The target is a helicase from Spirosoma, or possibly one domain of it. Its binding site consists of an N-terminal strand, the loop that follows, and a neighbouring sheet with an exposed edge and several hydrophobic side chains.

Target sequence: MTITFTPIELPFKVGDIVFVNQEHGQRLANKKGPTYPYFQAQIERIFFDGRLEEMSVIDQPLDTYELKVATTVYELKPIGIYSDLVKMPLKLTLPIKEPKLFATEQDLKDYLQSLQHLEQHVIPFMPDQEGARS

Starting minibinder, 75 residues: GRIEIEVDGEQVVLFPLKIEDKTIRVALIKTKDGRERLLMEATDVDFINKYIDEVQEQLSENFEDYLERVRRRRQ

The predicted pose of the binder on its target:
């Protein structure tokens, strides 16, 4: 029996300081703390989360399994002014559709600003009230 | 020894991979739907990639040992 997997490249490593986009402003289990749209954290641990899939050729099992890593889990320790936030794992499904981790605060701010700029150019800022249109 | 733990109906088996002077922690989880998941510690991804053949070999050995224990419990 054989398990194989493809080498995985990660943009960040344990010990790195990152800024984390928390788009829904989730209040970590701290009932009294402020809500942050993003926070700074140190990466404490990384896990690959995968499943074993049996390989076959033309409907014949090969007694070989591939470990398919679908998710990378980052254990984050909030730091600085964010140290009151509760540690939460960040699960990133591959391939990443929306960036969640940033090397610098400016990179994250630039990303957030680009979303506001895109919204202004793509979606007019004149919402219609459904009752007014009849 | 290996430790088997049940959490919310899911079976968890711990088995370390010992490669060079490092230990990579791995957990095998048998979900309620009968699939196997692997959580593999990736503290040093460059090390894992460098020794990927040995990582694969030890994963294979540990999984085969797990399956053998499962067969014995059916006696």
């Amino acid at each position: 029996m054989t398990i194989t997997f493809t080498p995985i490249e990660l943009p960040f490593k344990v010990g790195d300081i990152v800024f984390v986009n928390q788009e829904h402003g989730q209040r970590l289990a701290n009932k009294k703390g402020p809500t942050y749209p993003y926070f700074q954290a140190q990466i404490e641990r990384i896990f690959f989360d995968g499943r074993l899939e049996e390989m076959s050729v033309i409907d014949q099992p090969l007694d070989t399994y591939e470990l398919k890593v679908a998710t990378t889990v980052y254990e984050l320790k909030p730091i600085g002014i964010y140290s009151d936030l509760v540690k939460m794992p960040l699960k990133l499904t591959l391939p990443i559709k929306e960036p969640k981790l940033f090397a610098t605060e400016q990179d994250l701010k630039d990303y957030l600003q680009s979303l506001q700029h895109l919204e202004q150019h793509v979606i007019p800022f004149m919402p219609d009230q459904e009752g007014a249109r009849s | 020894g290996r430790i088997e733990i049940e959490v919310d109906g899911e079976q968890v088996v711990l088995f370390p991979l010992k490669i060079e002077d490092k230990t990579i922690r791995v957990a095998l989880i048998k979900t309620k739907d009968g699939r196997e998941r692997l959580l593999m510690e990736a503290t040093d991804v460059d090390f894992i990639n460098k020794y990927i053949d040995e990582v694969q070999e030890q994963l294979s050995e540990n999984f085969e040992d797990y399956l053998e224990r499962v067969r014995r419990r059916r006696q």

All structures and binding outcomes here are computed, and none has been measured.

The binder's sixth strand pairs with the target's edge strand, around I46 to G50, while its helix lies along target residues M1 to L10. Each trial changes the template, the best design so far. Mutations come in groups, so the role of any single one is an inference.

Trial 1 makes L39→I, V45→S and N49→F, and this variant is predicted to engage the target more strongly than the starting design. On the binder's strand, I39 adds contact with target F47. On the helix, S45 keeps target L10 but loses F48, and F49 trades a hydrogen bond to the target's I8 backbone for packing across P7, I8 and E9. The broader packing may outweigh the helix's reduced contact with target F5. This becomes the template.

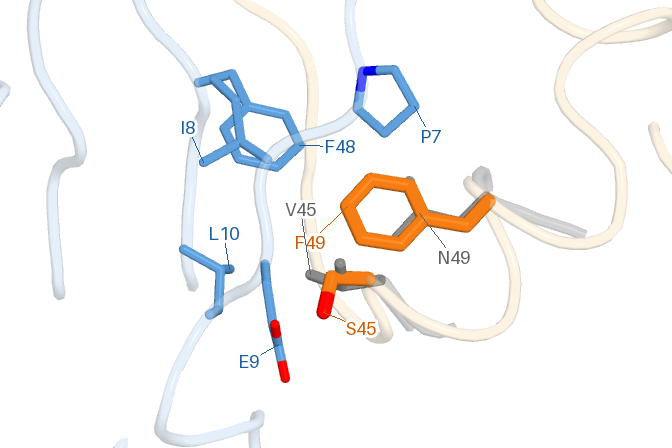
Binder N49→F and V45→S beside target P7, I8, E9 and L10, with old side chains gray, new ones orange and target residues blue. Each close-up shows one of several predicted models, with close polar atoms joined by dashes; the text follows the consensus of the predictions, so the two can differ.

Trial 2 combines E36→L, I39→V, S45→G and L59→A, under which the modelled interaction is strongly disfavoured. No reliable bound structure emerges. Three mutations shorten side chains that touch target F47, L10 and I3, and glycine tends to destabilise helices, so lost packing and a weaker fold are both possible.

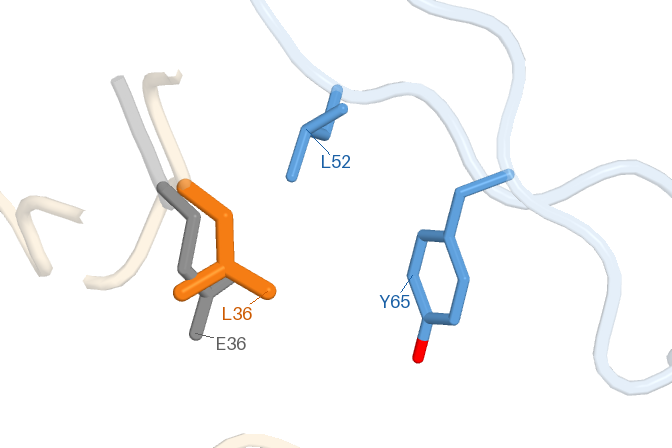
Binder E36→L beside target L52 and Y65.

When trial 3 introduces A42→V, T43→D and I52→V, predicted binding improves. In the loop before the binder's helix, V42 retains the backbone hydrogen bond to target I46, and D43 replaces packing against target V14 with a backbone hydrogen bond. Binder position 52 shifts from target F5 to P7, while binder Q56 regains F5. The extra backbone bond may anchor the loop. All three mutations join the template.

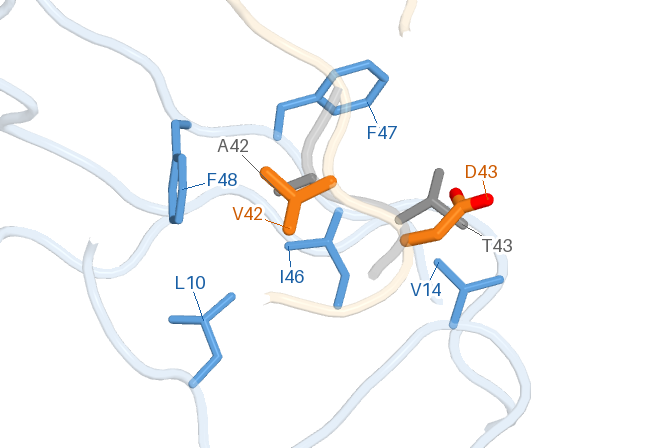
Binder A42→V and T43→D near target V14, I46 and F48.

In trial 4, the complex bearing M40→L, F49→Y and V52→P is predicted to be far looser than with the template. Binder L40 keeps its backbone pairing but no longer reaches target F5, and binder P52 gives up target P7. Y49 gains a hydrogen bond to the target's E9 backbone. Proline is a likely culprit, since it cannot donate the backbone hydrogen bond a helix needs.

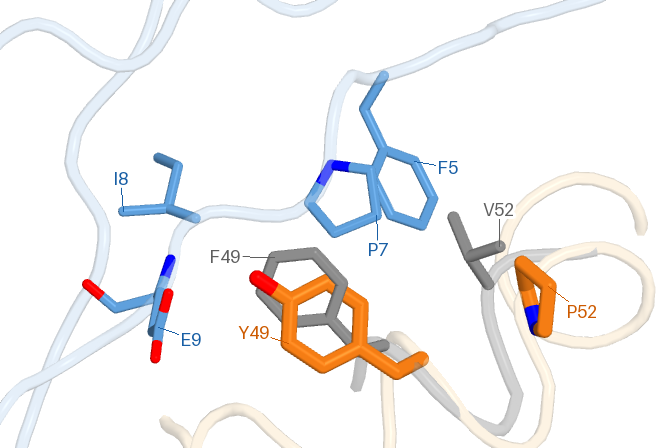
Binder F49→Y and V52→P near target F5, P7 and E9.

Carrying R37→E, E41→W and V52→L, the modelled complex of trial 5 appears less stable. Binder R37 forms a salt bridge with target D49, and glutamate puts two negative charges together there. That repulsion plausibly outweighs the new packing of binder W41 against target R45 and binder L52 against target F5.

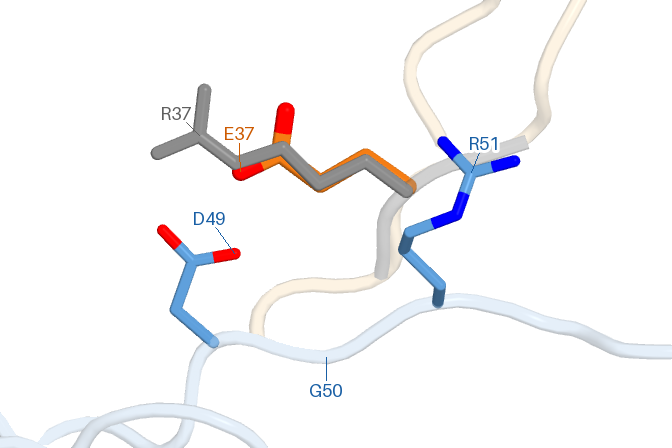
Binder R37→E beside target D49, G50 and R51.

Trial 6, with L28→I, R37→E and L67→V, is predicted to engage the target far less strongly. The bridge to target D49 again becomes a repulsion. Binder I28 also loses a marginal contact with target L52, and the shorter V67 only grazes target M1, so there seems little to compensate.

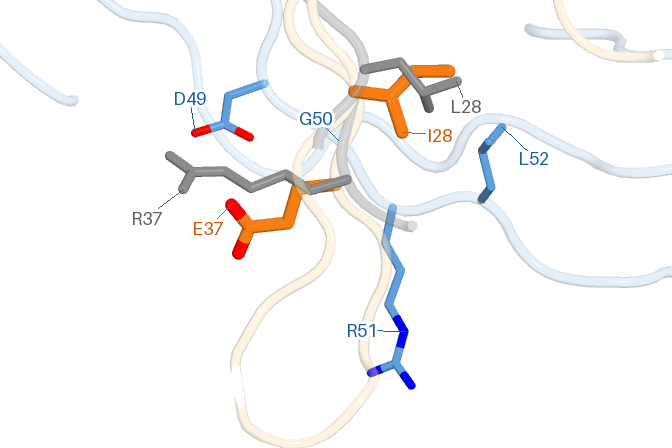
Binder R37→E and L28→I near target D49, R51 and L52.

Under T31→S, V52→I and S60→F in trial 7, the interaction is expected to be disfavoured. Binder S31 loses the hydrogen bond to target R51. Binder F60 spreads over target M1, T2 and I3, but cannot make serine's hydrogen bond to the I3 backbone, and binder F63 loses M1. Added bulk seems a poor exchange for those polar contacts.

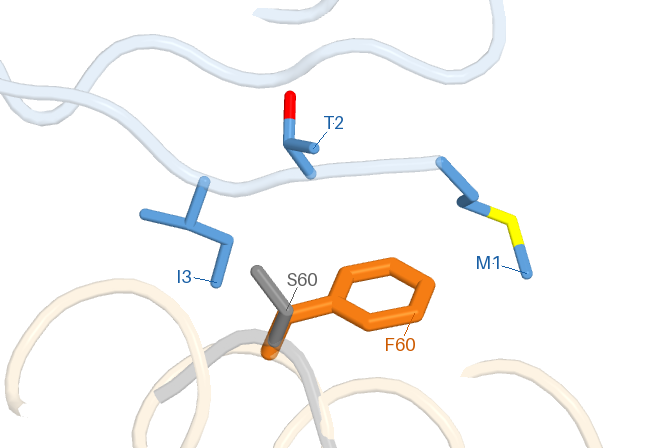
Binder S60→F beside target M1, T2 and I3.

When trial 8 introduces R37→L, D43→I, I48→W and S60→Y, predicted binding declines sharply. The binder cannot be placed with confidence. It lacks the side chains that bond to target D49 and the I3 backbone, and tryptophan may crowd target F5.

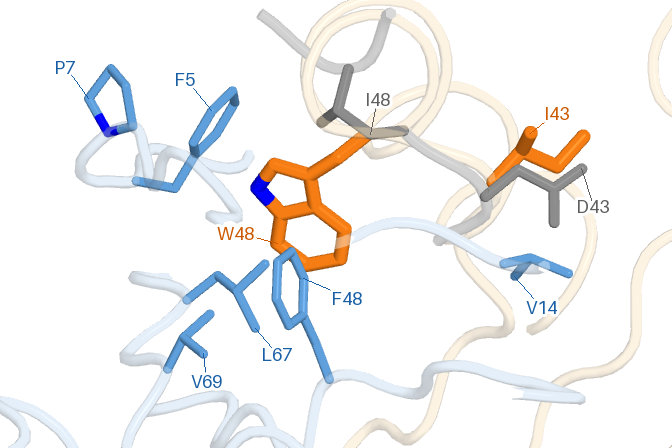
Binder I48→W and D43→I near target F5, P7, V14 and F48.

Trial 9 makes L38→I, E41→D, D43→E and F49→N, a variant predicted to bind about as well as the template. Binder I38 preserves leucine's contacts, D41 trades packing against target F47 for a salt bridge with R45, and E43 adds packing against target V14. Binder N49 covers less of the target's loop but restores the bond to its I8 backbone. Gains and losses may cancel, and the template stays.

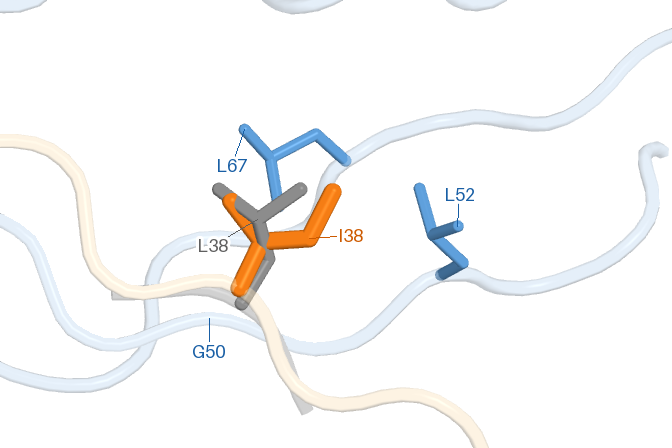
Binder L38→I beside target G50, L52 and L67.

In trial 10, the complex bearing R2→L, E36→L, L38→I and Q56→E is predicted to be tighter. The mutated positions keep the same partners, so their contacts do not readily explain this. Binder L2 makes no lasting contact, L36 and I38 pair with target L52 and G50, and E56 still bonds to the target's F5 backbone. Leucine may suit the hydrophobic target L52 better than glutamate does, and a new salt bridge from binder E41 to target R45 may help. All four mutations are carried forward.

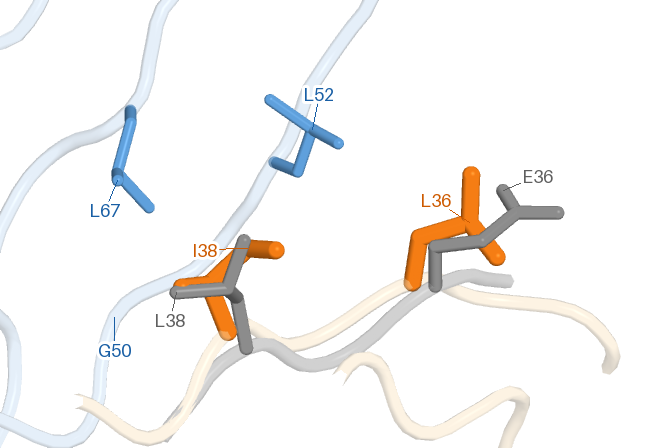
Binder L38→I and E36→L beside target G50, L52 and L67.

Carrying R25→Y, R37→H, E41→F and E64→H, the modelled complex of trial 11 appears much less stable than the new template. Binder Y25 removes a positive charge near target R45, and H64 still touches target M1. However, H37 offers target D49 a hydrogen bond in place of a salt bridge, and F41 merely rests against target R45. Losing both charge pairs probably dominates.

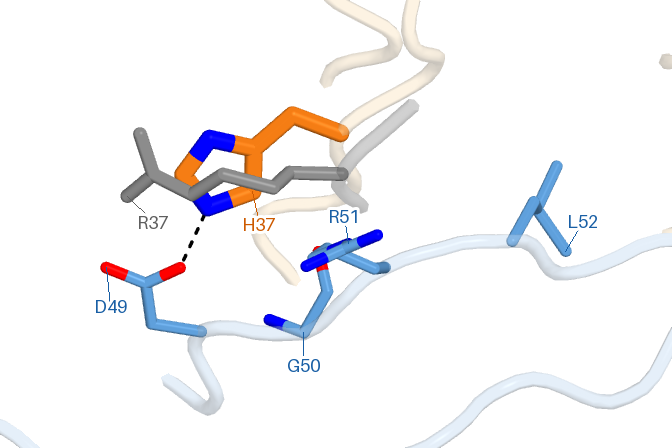
Binder R37→H beside target D49, G50 and R51.

Trial 12, with R37→K, I39→V, E56→D and F63→V, is predicted to engage the target far less strongly. No dependable arrangement is found. Three changes look conservative, yet each shortens a contacting side chain. Valine also seems too small to replace binder F63 among target M1, I3, L52 and Y65.

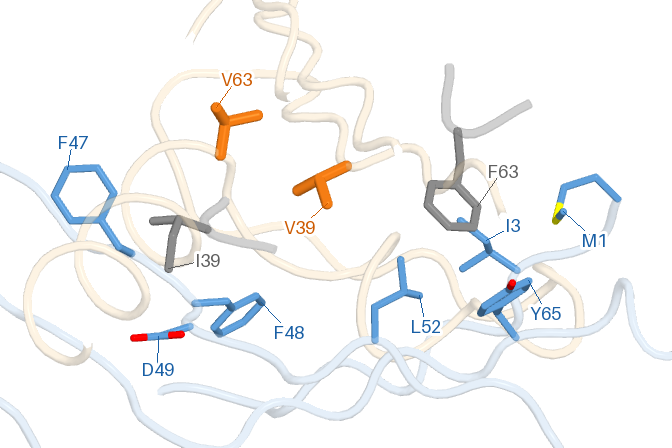
Binder F63→V and I39→V, overlaid on the template's pose, near target I3, F47, L52 and Y65.

Under I39→T, F63→Q and L67→V in trial 13, the interaction is expected to be strongly disfavoured. The bound structure is again uncertain. Polar side chains now face target F47 and the hydrophobic patch around target I3 and L52, where burying them would probably be costly.

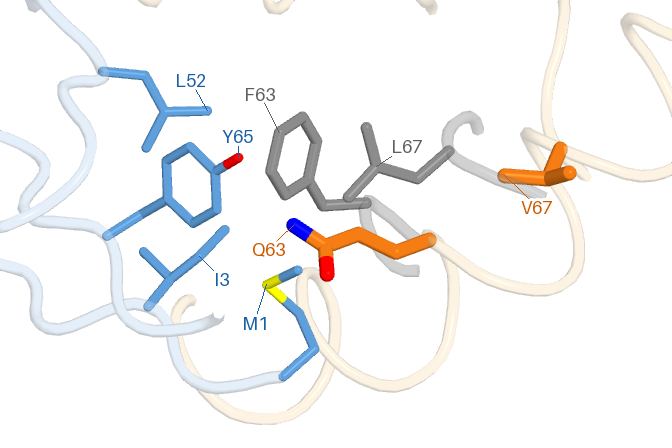
Binder F63→Q and L67→V, overlaid on the template's pose, near target M1, I3, L52 and Y65.

When trial 14 introduces R37→Q, V42→E and F49→T, predicted binding declines steeply. Binder Q37 hydrogen-bonds to target D49 without balancing its charge, and T49 covers less of the target's loop. Binder E42 touches more residues than valine does, but these are the hydrophobic target L10, I46 and F48, likely poor surroundings for a carboxylate.

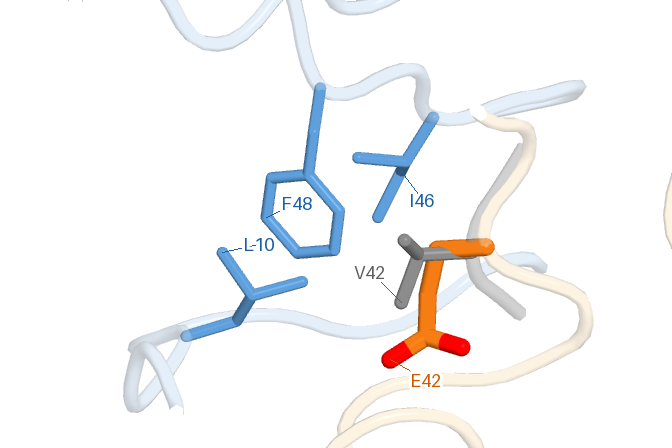
Binder V42→E among target L10, I46 and F48.

Trial 15 makes I38→L, M40→E and F63→Q, a variant predicted to bind much worse. There is no trustworthy complex to inspect. Leucine serves at binder position 38 in earlier templates, so suspicion falls on the charge introduced beside target F5 and F48 and on the loss of the binder's F63 ring.

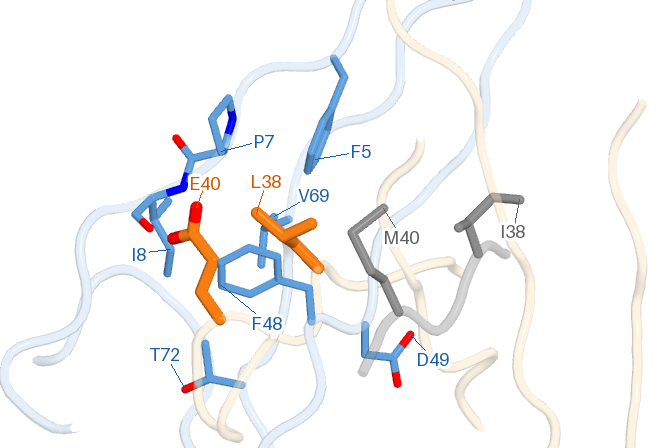
Binder I38→L and M40→E, overlaid on the template's pose, near target F5, F48 and D49.

In trial 16, the complex bearing L36→I, I39→F, S45→K and S60→I is predicted to be far looser. Binder I36 keeps its contacts, but F39 loses target F47. Replacing the serines removes hydrogen bonds to the target backbone at L10 and I3. Both replacements still touch the target, suggesting that contact alone cannot stand in for a well-placed hydroxyl.

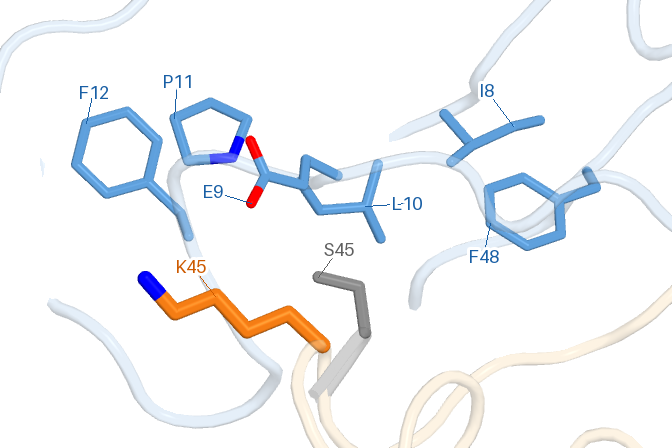
Binder S45→K near target E9, L10 and P11.

Carrying D44→L, E56→D and L59→Q, the modelled complex of trial 17 appears much less stable. Its geometry is unresolved. Aspartate may be too short to reach the target's F5 backbone, glutamine brings polarity near target I3 and L67, and leucine removes a negative charge beside target K13.

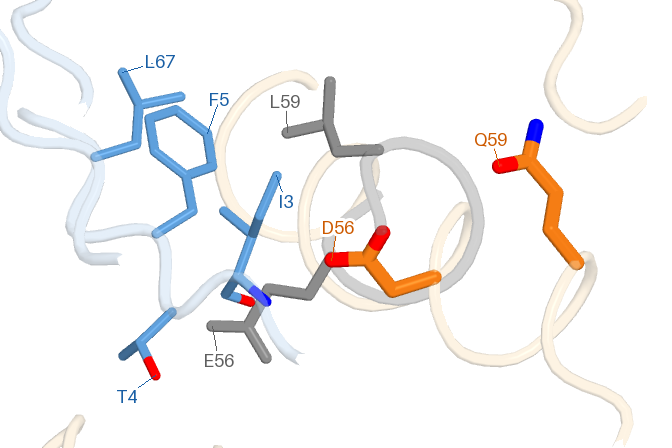
Binder E56→D and L59→Q, overlaid on the template's pose, near target I3, T4, F5 and L67.

The best design is that of trial 10, which accumulates the mutations of trials 1, 3 and 10. It is predicted to bind far better than the start, with a confidently modelled interface.

Final sequence: GLIEIEVDGEQVVLFPLKIEDKTIRVALIKTKDGRLRIIMEVDDSDFIFKYVDEVEEQLSENFEDYLERVRRRRQ

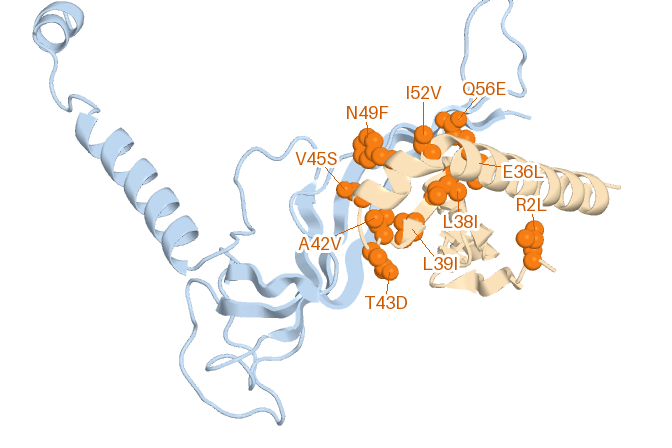
The final complex, with the target pale blue, the binder pale orange and side chains that differ from the start as orange spheres.

The predictions favour a binder whose strand and following loop pair with the target backbone through positions 36, 38, 40, 42 and 43. Hydrophobic side chains suit most of this stretch: leucine at 36 and isoleucine or leucine at 38 against target L52, isoleucine at 39 against target F47, and methionine at 40 and valine at 42 against target F48. Arginine at 37 and glutamate at 41 complement target D49 and R45. Every variant replacing binder R37 fares worse, though always alongside other mutations.

Along the binder's helix, the predictions favour S45, E56 and S60 bonding to the target backbone, and F63 filling the patch of target M1, I3, L52 and Y65. Position 49 seems more flexible, accepting phenylalanine or asparagine. They argue against an acid facing target D49, polar or charged groups in the hydrophobic patches, bulky replacements for the two serines, and proline within the helix.